# Nanobody design against a Salinicola DUF3253 protein

The target is a DUF3253 domain-containing protein from Salinicola, and the sequence used here may be a single domain of it. The site consists of helical surface and nearby loops, with a mix of nonpolar, polar and charged side chains.

Target sequence: MASSTDPATLRRAILALAEARGPAKTFCPSEVARQLDDDWRPLMAPIRACSRELIREGCLRVLQRGRTLSPDAPWHGAIRLQAPAHRDG

Starting nanobody (VHH): QLQLVESGGGLVQPGGSLRLSCAASGFSISSYAMAWVRQPHGKGLEYIATIFRSLDVKYYSDSVKGRFTISRDNAKNTLYLQMNSLKPEDTAMYYCARLEYREPDSIDYKGQGTQVTVSS

Predicted starting complex, target first:
């Protein structure tokens, strides 16, 4: 019997933290998990999955060492998330 | 033993303001993500505002963003929704909800609601 999560709640949590930090700051996926539960490590895989979906929709960016990564590529090592830049500068 | 009791609803003119309160008992609101959801007559539930464990991490639907503010007072164990610039489209039953994200349906407990009617 597999444990399930509510993707809508995870999605809202990611977007809420992105908004709180603003487009000039990055944050770690584990910060999202900690907003939901003290036992946060099991949430990491679902949060990364929801993050890929949000990036495909243009609602989030993923970075590593200052470089934007593809949501469709493997993410090796530590990544950062960030709200997208404003559409019209 | 768990209770969520909403209050503060009523009739208001367009452009007006209301503040909803939700008194929680039987658990600490600081331990959960909490939400306001609304249901217009004859329609489904809409999540409009969520506050997570950090008080500054909040989500708003596009329909209310910029007009509504969710907050909570952990010492009083009370959740609030400040509603400004109210529109007729905001007319609905408003519910306070405790969220449990480890279940397919996030709403763990929901109060009995408070009616908000925005009408000339």
């Amino acid at each position: 019997m597999a444990s399930s999560t509510d993707p809508a709640t995870l999605r809202r949590a990611i977007l809420a933290l992105a908004e709180a930090r603003g487009p000039a700051k990055t944050f770690c996926p584990s910060e999202v998990a900690r907003q939901l539960d003290d036992d946060w490590r099991p949430l990491m895989a679902p949060i990364r999955a929801c993050s890929r979906e949000l990036i495909r929709e243009g609602c989030l960016r993923v970075l590593q060492r200052g470089r934007t990564l593809s949501p469709d590529a493997p993410w090796h090592g530590a990544i950062r998330l960030q709200a997208p830049a404003h559409r019209d500068g | 033993q768990l209770q969520l009791v909403e209050s503060g609803g009523g009739l208001v003119q367009p452009g007006g303001s209301l503040r909803l309160s939700c008194a929680a008992s039987g658990f600490s609101i600081s331990s959960y993500a909490m939400a306001w959801v609304r249901q217009p007559h004859g329609k489904g539930l809409e999540y409009i505002a969520t506050i997570f464990r950090s008080l500054d991490v909040k989500y708003y639907s596009d329909s209310v963003k910029g007009r509504f503010t969710i907050s909570r007072d952990n010492a009083k164990n009370t959740l609030y929704l400040q509603m400004n610039s109210l529109k007729p489209e905001d007319t609905a039953m408003y519910y306070c909800a405790r969220l449990e994200y480890r279940e397919p349906d996030s709403i763990d407990y929901k109060g009995q609601g408070t009616q908000v009617t925005v009408s000339s």

Target residues in the site include T9, R12, A13, L15, A16, L17, A20, R34, Q35, L36 and L43 in helices, and S4 to D6 and D37 to D39 in loops. Numbering is sequential along each chain and follows no antibody scheme.

All structures and binding outcomes here are computed predictions, and none comes from an assay. Each step makes one mutation in the template, the best design so far, and is compared with it.

## Contact residues around CDR2 and CDR3

The first step, Y59->R, underperforms the starting design in silico. Binder Y59, just past CDR2, rests against target R12 and L15, whereas the arginine variant cannot be placed reliably on the target. A tyrosine ring can cover the nonpolar parts of both residues, and a positive charge beside R12 is plausibly a poorer fit. The template keeps Y59.

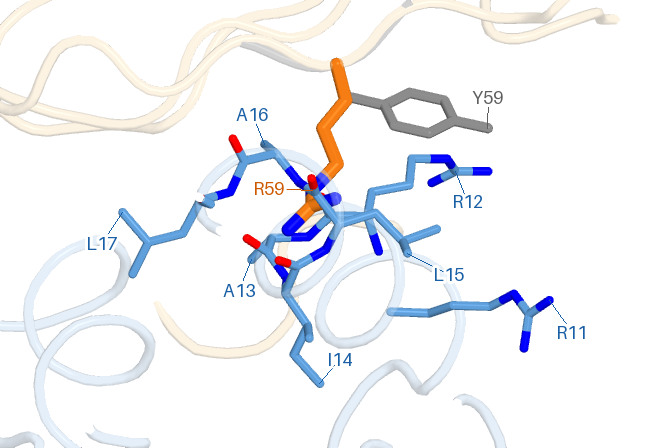
Y59->R laid onto the earlier design's pose near target R12, L15 and A16, with the old side chain in gray, the new one in orange and target residues in blue. Throughout, dashed lines are the polar contacts of just the one model drawn; the text follows the consensus of the predictions, so the two can differ.

In CDR3, R102->Q is disfavored by the calculation. Binder R102 forms a salt bridge with target D37, and with glutamine the modelled complex becomes uncertain. Glutamine can still donate hydrogen bonds, but it lacks the positive charge that probably suits this acidic loop. Arginine stays.

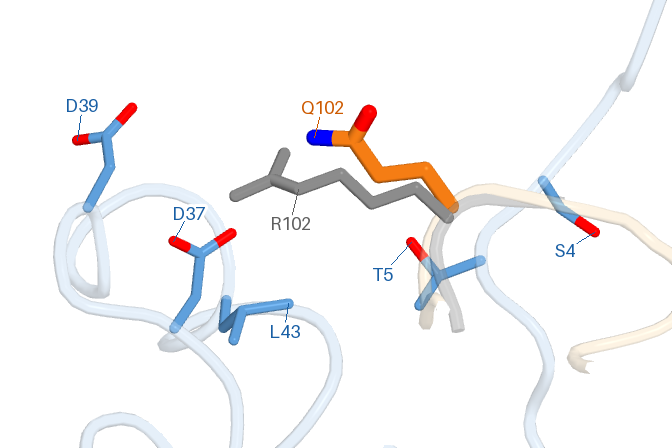
R102->Q beside target D37, D39 and L43.

The CDR2 mutation R53->Q is inferior by the score. Binder R53 lies along target Q35, L36 and D37 and ends in a salt bridge with D38. The variant has no dependable placement, so its contacts are unknown, but a shorter, neutral side chain would give up both reach and charge pairing. The starting design remains the template.

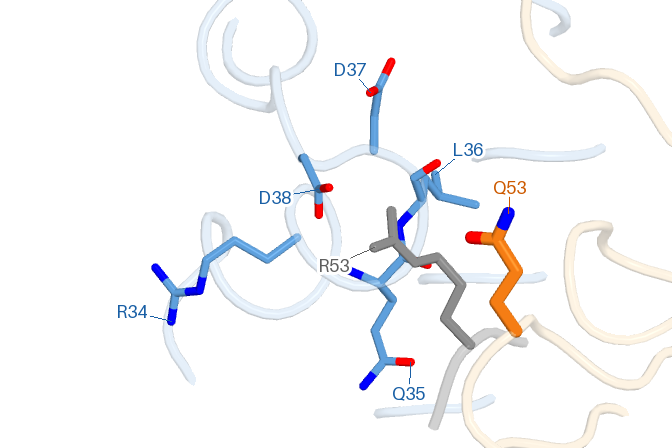
R53->Q with the target stretch from R34 to D38.

## The CDR2 turn

L55->S outperforms the template in silico by a large margin and is carried forward. Neither leucine nor serine at this binder position makes a lasting contact with the target. The visible change is next door, where binder S54 gains a hydrogen bond to target Q35 in addition to its backbone bond. The benefit therefore seems indirect: a small polar residue may suit the turn better than leucine and let its neighbor settle against Q35.

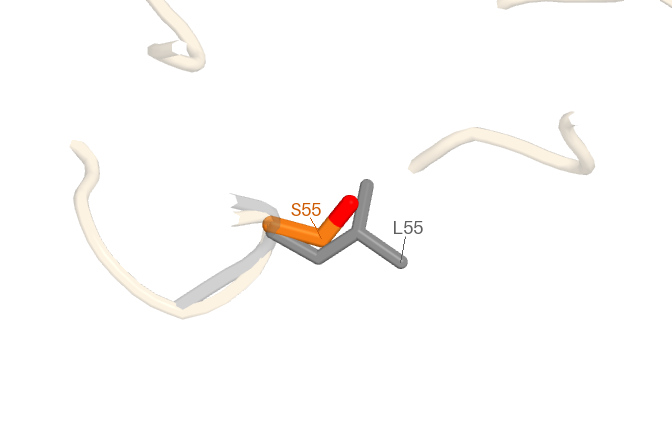
L55->S, with no target residue near enough to be drawn.

## CDR3 and the acidic loop

Y101->T is superior by the score and joins S55 in the template. Like the tyrosine, binder T101 touches target T9 and L36 and shares a backbone-to-backbone hydrogen bond with D6. Elsewhere, binder R102 gains a salt bridge with target D39, while binder R53 stops resting on D37. The ring is apparently dispensable, and a smaller residue may help CDR3 present R102 to the aspartates.

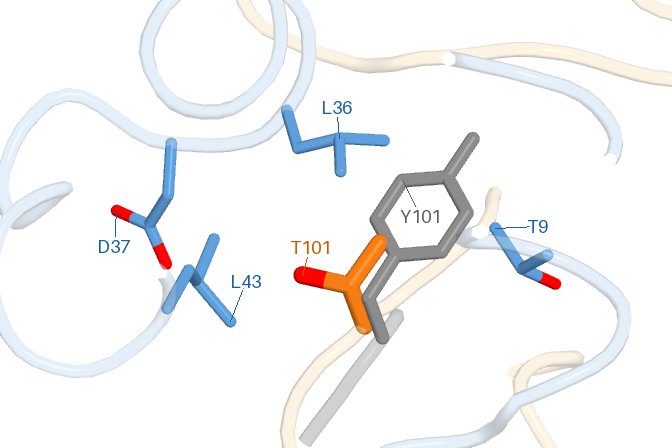
Y101->T among target T9, L36, D37 and L43.

The calculation favors E100->N, which also enters the template. Binder E100 holds a negative charge close to target D37, whereas the neutral asparagine has no persistent target contact. Relief of charge repulsion is the likely reason. The gain comes even though binder T101 and E103 both lose their backbone hydrogen bonds with target D6, which suggests that removing an unfavorable charge can matter more than keeping every bond.

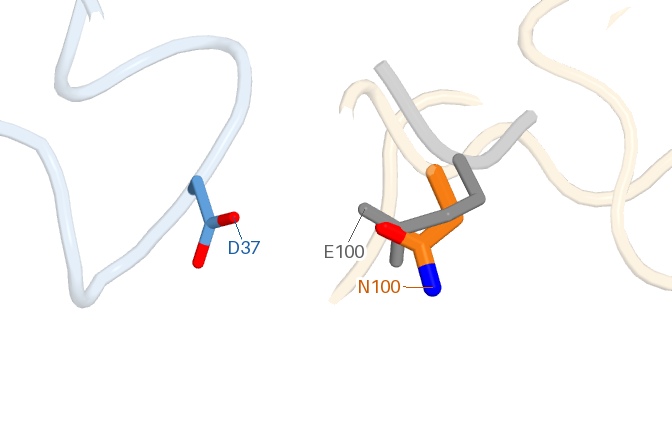
E100->N next to target D37.

## CDR2 and neighboring CDR1

R53->H is strongly disfavored by the calculation and is dropped. In the current template, binder R53 hydrogen-bonds to the backbone of target R34, bonds through its own backbone to Q35, lies against Q35 and L36, and pairs with D38. The histidine variant yields no trustworthy arrangement of the complex. Being shorter and mostly uncharged at neutral pH, histidine probably cannot span the helix end and pair with the aspartate.

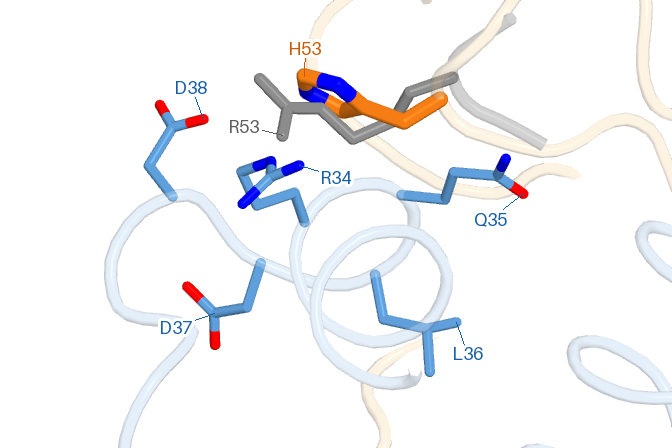
R53->H with target R34, Q35, L36, D37 and D38.

S28->T, in CDR1, is about level with the template by the score. Neither residue engages the target consistently, so the extra methyl group presumably has little to affect. The binder keeps S28.

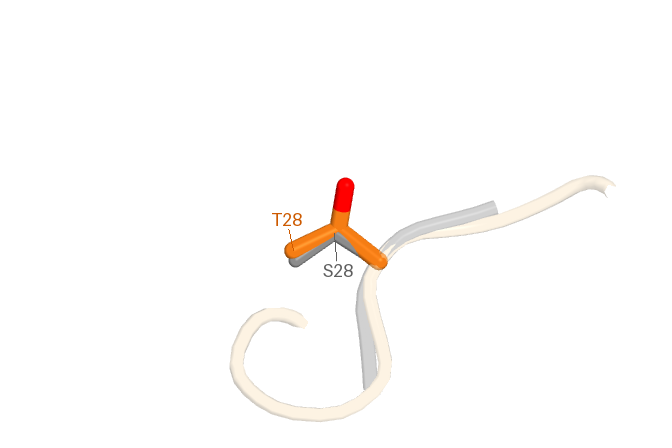
S28->T, with no target residue within drawing range.

R53->F underperforms heavily in silico. The arginine's network with target R34, Q35, L36 and D38 gives way to a complex too uncertain to interpret. Phenylalanine offers nonpolar surface but no charge or side-chain hydrogen bonds. Taken with glutamine and histidine, it suggests that neither polarity nor bulk alone can stand in for a long, positive side chain. R53 is retained.

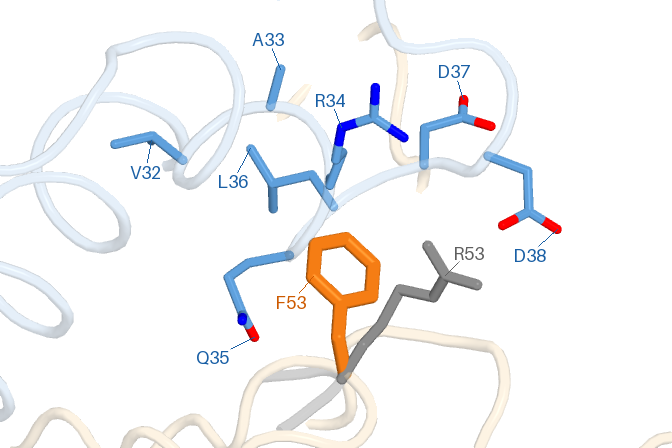
R53->F superimposed on the earlier design's pose, with target V32 through D38.

## The acidic loop and the helical face

R102->Y is far inferior by the score and is not kept. Binder R102 makes salt bridges with target D37 and D39. Tyrosine stays well engaged, hydrogen-bonding to D37 and the backbone of D39 and leaning on D37 and L43, and binder R53 regains contact with D37. These neutral contacts apparently do not make up for the lost charge, a reading that also fits the glutamine variant.

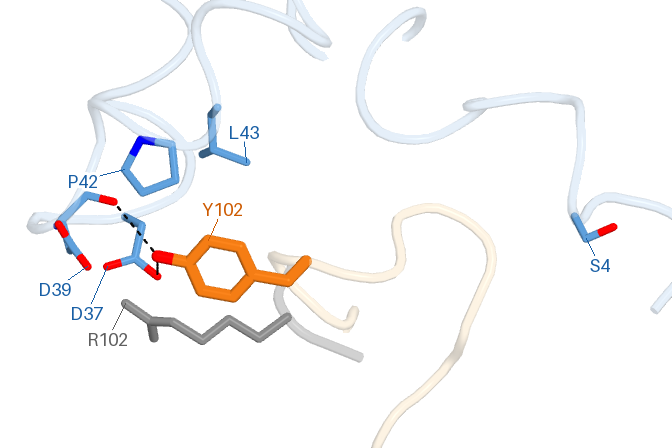
R102->Y near target D37, D39, P42 and L43.

The calculation strongly disfavors F52->L. Binder F52, in CDR2, sits against target R12, A13 and A16 on one helix and Q35 and L36 on another. Leucine keeps A13, A16 and Q35 but loses R12 and L36. Nearby, binder V57 trades target Q35 for A20, and binder Y59 picks up A16. The broad aromatic ring seems to fill the space between the helices in a way leucine cannot, and F52 stays.

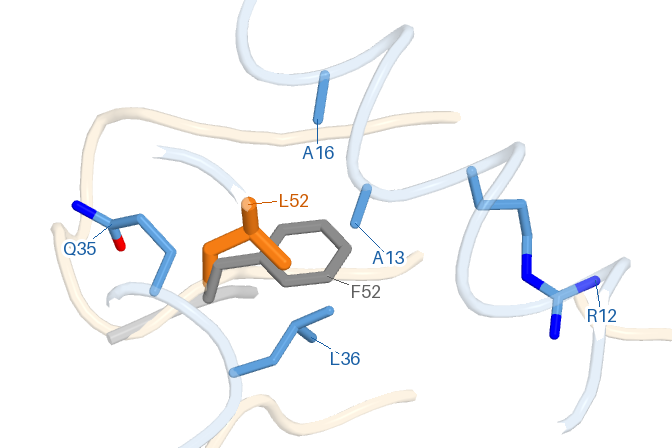
F52->L amid target R12, A13, A16, Q35 and L36.

V57->I performs about the same as the template in silico. Both side chains at this CDR2 position touch target A16, L17 and Q35. The largely nonpolar patch appears to have room for an extra carbon without rewarding it, and valine is kept.

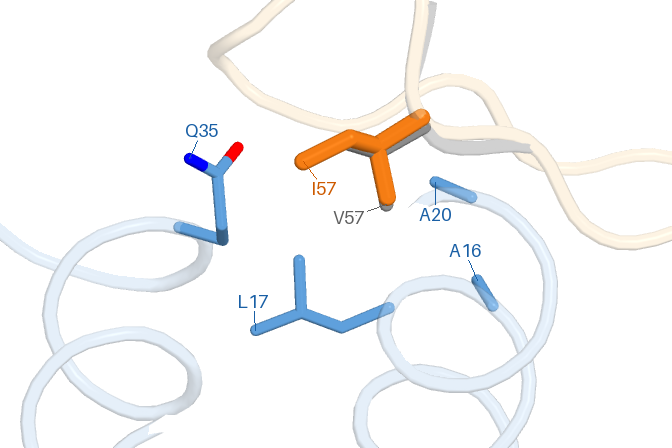
V57->I facing target A16, L17, A20 and Q35.

## Polar side chains in CDR3 and CDR2

S106->I underperforms by a wide margin in silico and is set aside. Binder S106, in CDR3, hydrogen-bonds to target D6 and T9 and nestles against T9, while isoleucine only grazes them. Other binder residues shift too: S54 loses a hydrogen bond to target Q35, Y59 leaves L15, and R53 gains packing against D37 and D38. Replacing a small hydroxyl-bearing residue with a bulky nonpolar one probably disturbs the whole fit as well as the local bonds.

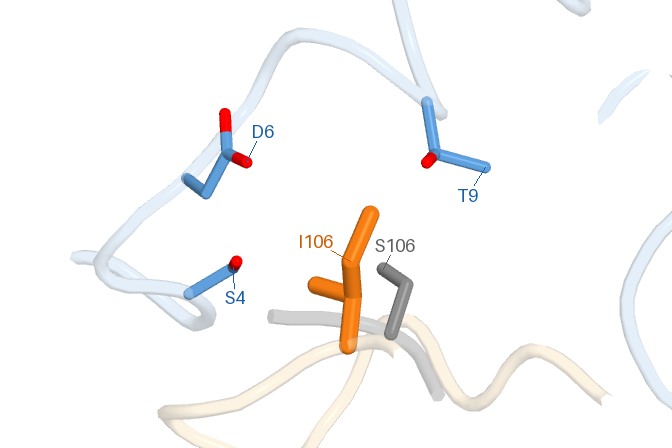
S106->I beside target S4, D6 and T9.

By the score, S54->T is far inferior to the template. Binder S54 hydrogen-bonds to target Q35 through both backbone and side chain, and the threonine variant cannot be positioned with any certainty. Since threonine keeps the hydroxyl, its added methyl may crowd the site or alter the CDR2 turn, although no contacts are available to confirm this. Serine remains.

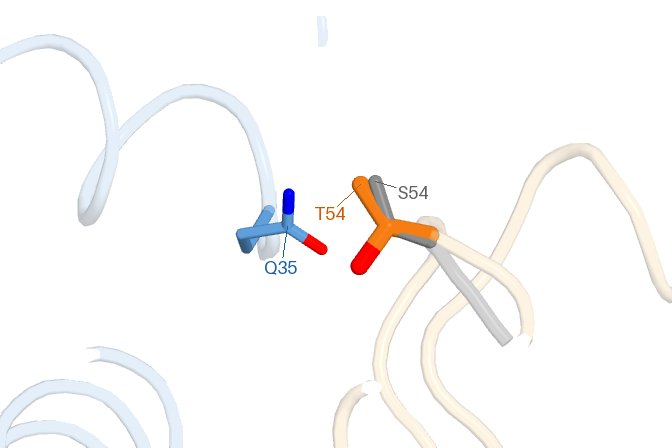
S54->T overlaid on the earlier design's pose, next to target Q35.

The calculation is essentially indifferent to D56->E. Either acidic residue at this CDR2 position only brushes target A20, so lengthening the side chain while keeping its charge seems to matter little. The template keeps D56.

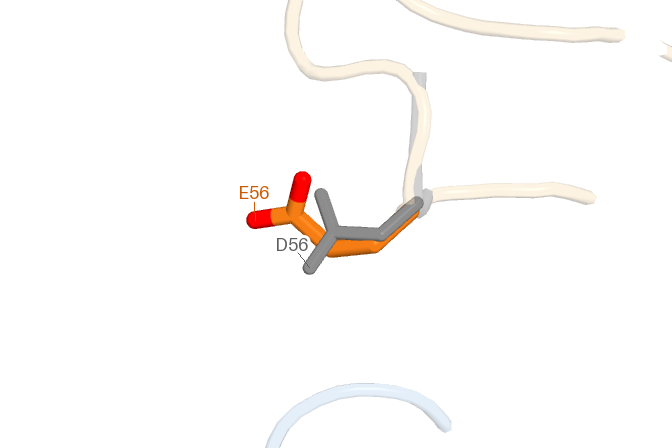
D56->E, with no target residue close enough to appear.

## CDR3 beside target L36

T101->G is disfavored by the calculation and is not carried forward. Binder T101 rests on target L36, whereas glycine makes only glancing contact with S4, T5, L36, D37 and L43. Removing the side chain likely costs that packing and may also make CDR3 more flexible.

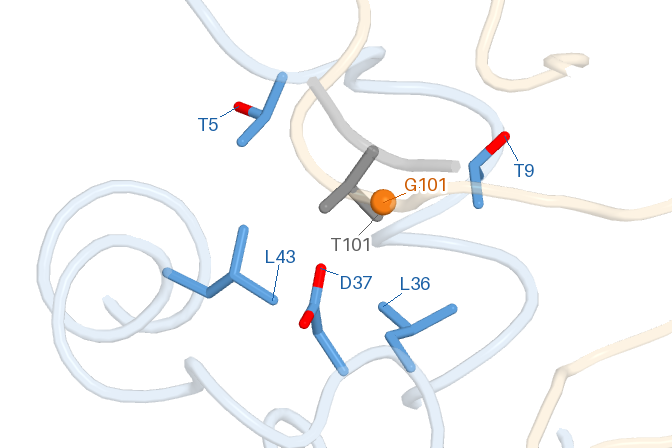
T101->G with target T5, T9, L36, D37 and L43.

T101->K roughly ties with the template by the score, so threonine stays. Lysine lies against target D37 instead of L36. Binder R102 loses its salt bridges with D37 and D39, and binder S106 loses its hydrogen bond to D6. Meanwhile the binder framework engages the target's N-terminus: L45 forms a backbone hydrogen bond with target S3, and Y47 touches target A2 and makes a backbone hydrogen bond to D6. These gains may offset the losses, so a similar outcome need not mean a similar interface.

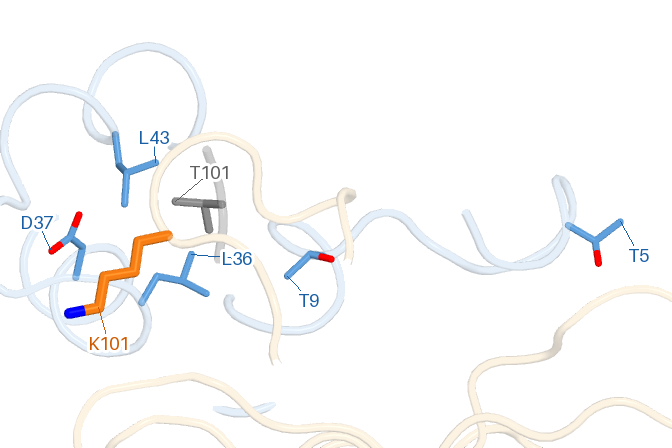
T101->K near target T5, T9, L36, D37 and L43.

## The whole interface

The best design of the series carries L55->S, Y101->T and E100->N. It far outperforms the starting design in silico, and its interface is predicted with confidence.

Final sequence: QLQLVESGGGLVQPGGSLRLSCAASGFSISSYAMAWVRQPHGKGLEYIATIFRSSDVKYYSDSVKGRFTISRDNAKNTLYLQMNSLKPEDTAMYYCARLNTREPDSIDYKGQGTQVTVSS

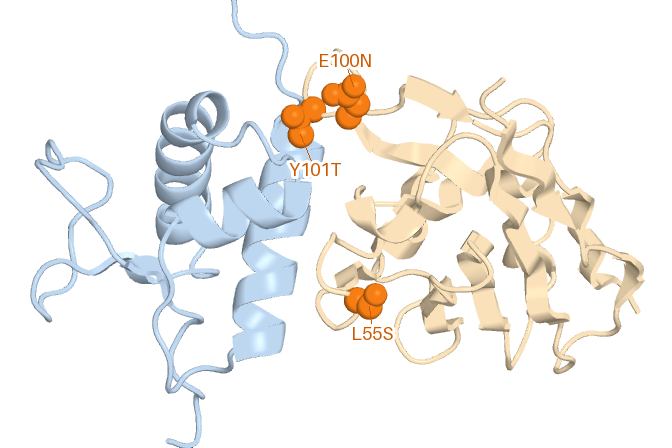
The whole final complex, with the target in pale blue, the binder in pale orange and the side chains that differ from the start as orange spheres.

On the target's helical face, the predictions favor aromatic and nonpolar cover. Binder F52 bridges the helices, Y59 covers target R12 and L15, and valine or isoleucine at 57 meets target A16, L17 and Q35. Binder Y47 also touches R12, though no step tests it.

Around that core, the predictions favor arginine at binder positions 53 and 102, facing the target's D37 to D39 loop. They also favor serine at 54, for hydrogen bonding to target Q35, and at 106, for target D6 and T9. In supporting positions, the preferred binder residues are serine over leucine at 55, neutral asparagine at 100, and threonine at 101, where lysine does about as well.

The changes to avoid, as computed, are a negative charge at binder position 100 beside target D37, arginine at 59 beside target R12, and neutral replacements for R53 or R102. The same goes for leucine in place of the ring at 52, branched side chains at 54 or 106, and either tyrosine or glycine at 101.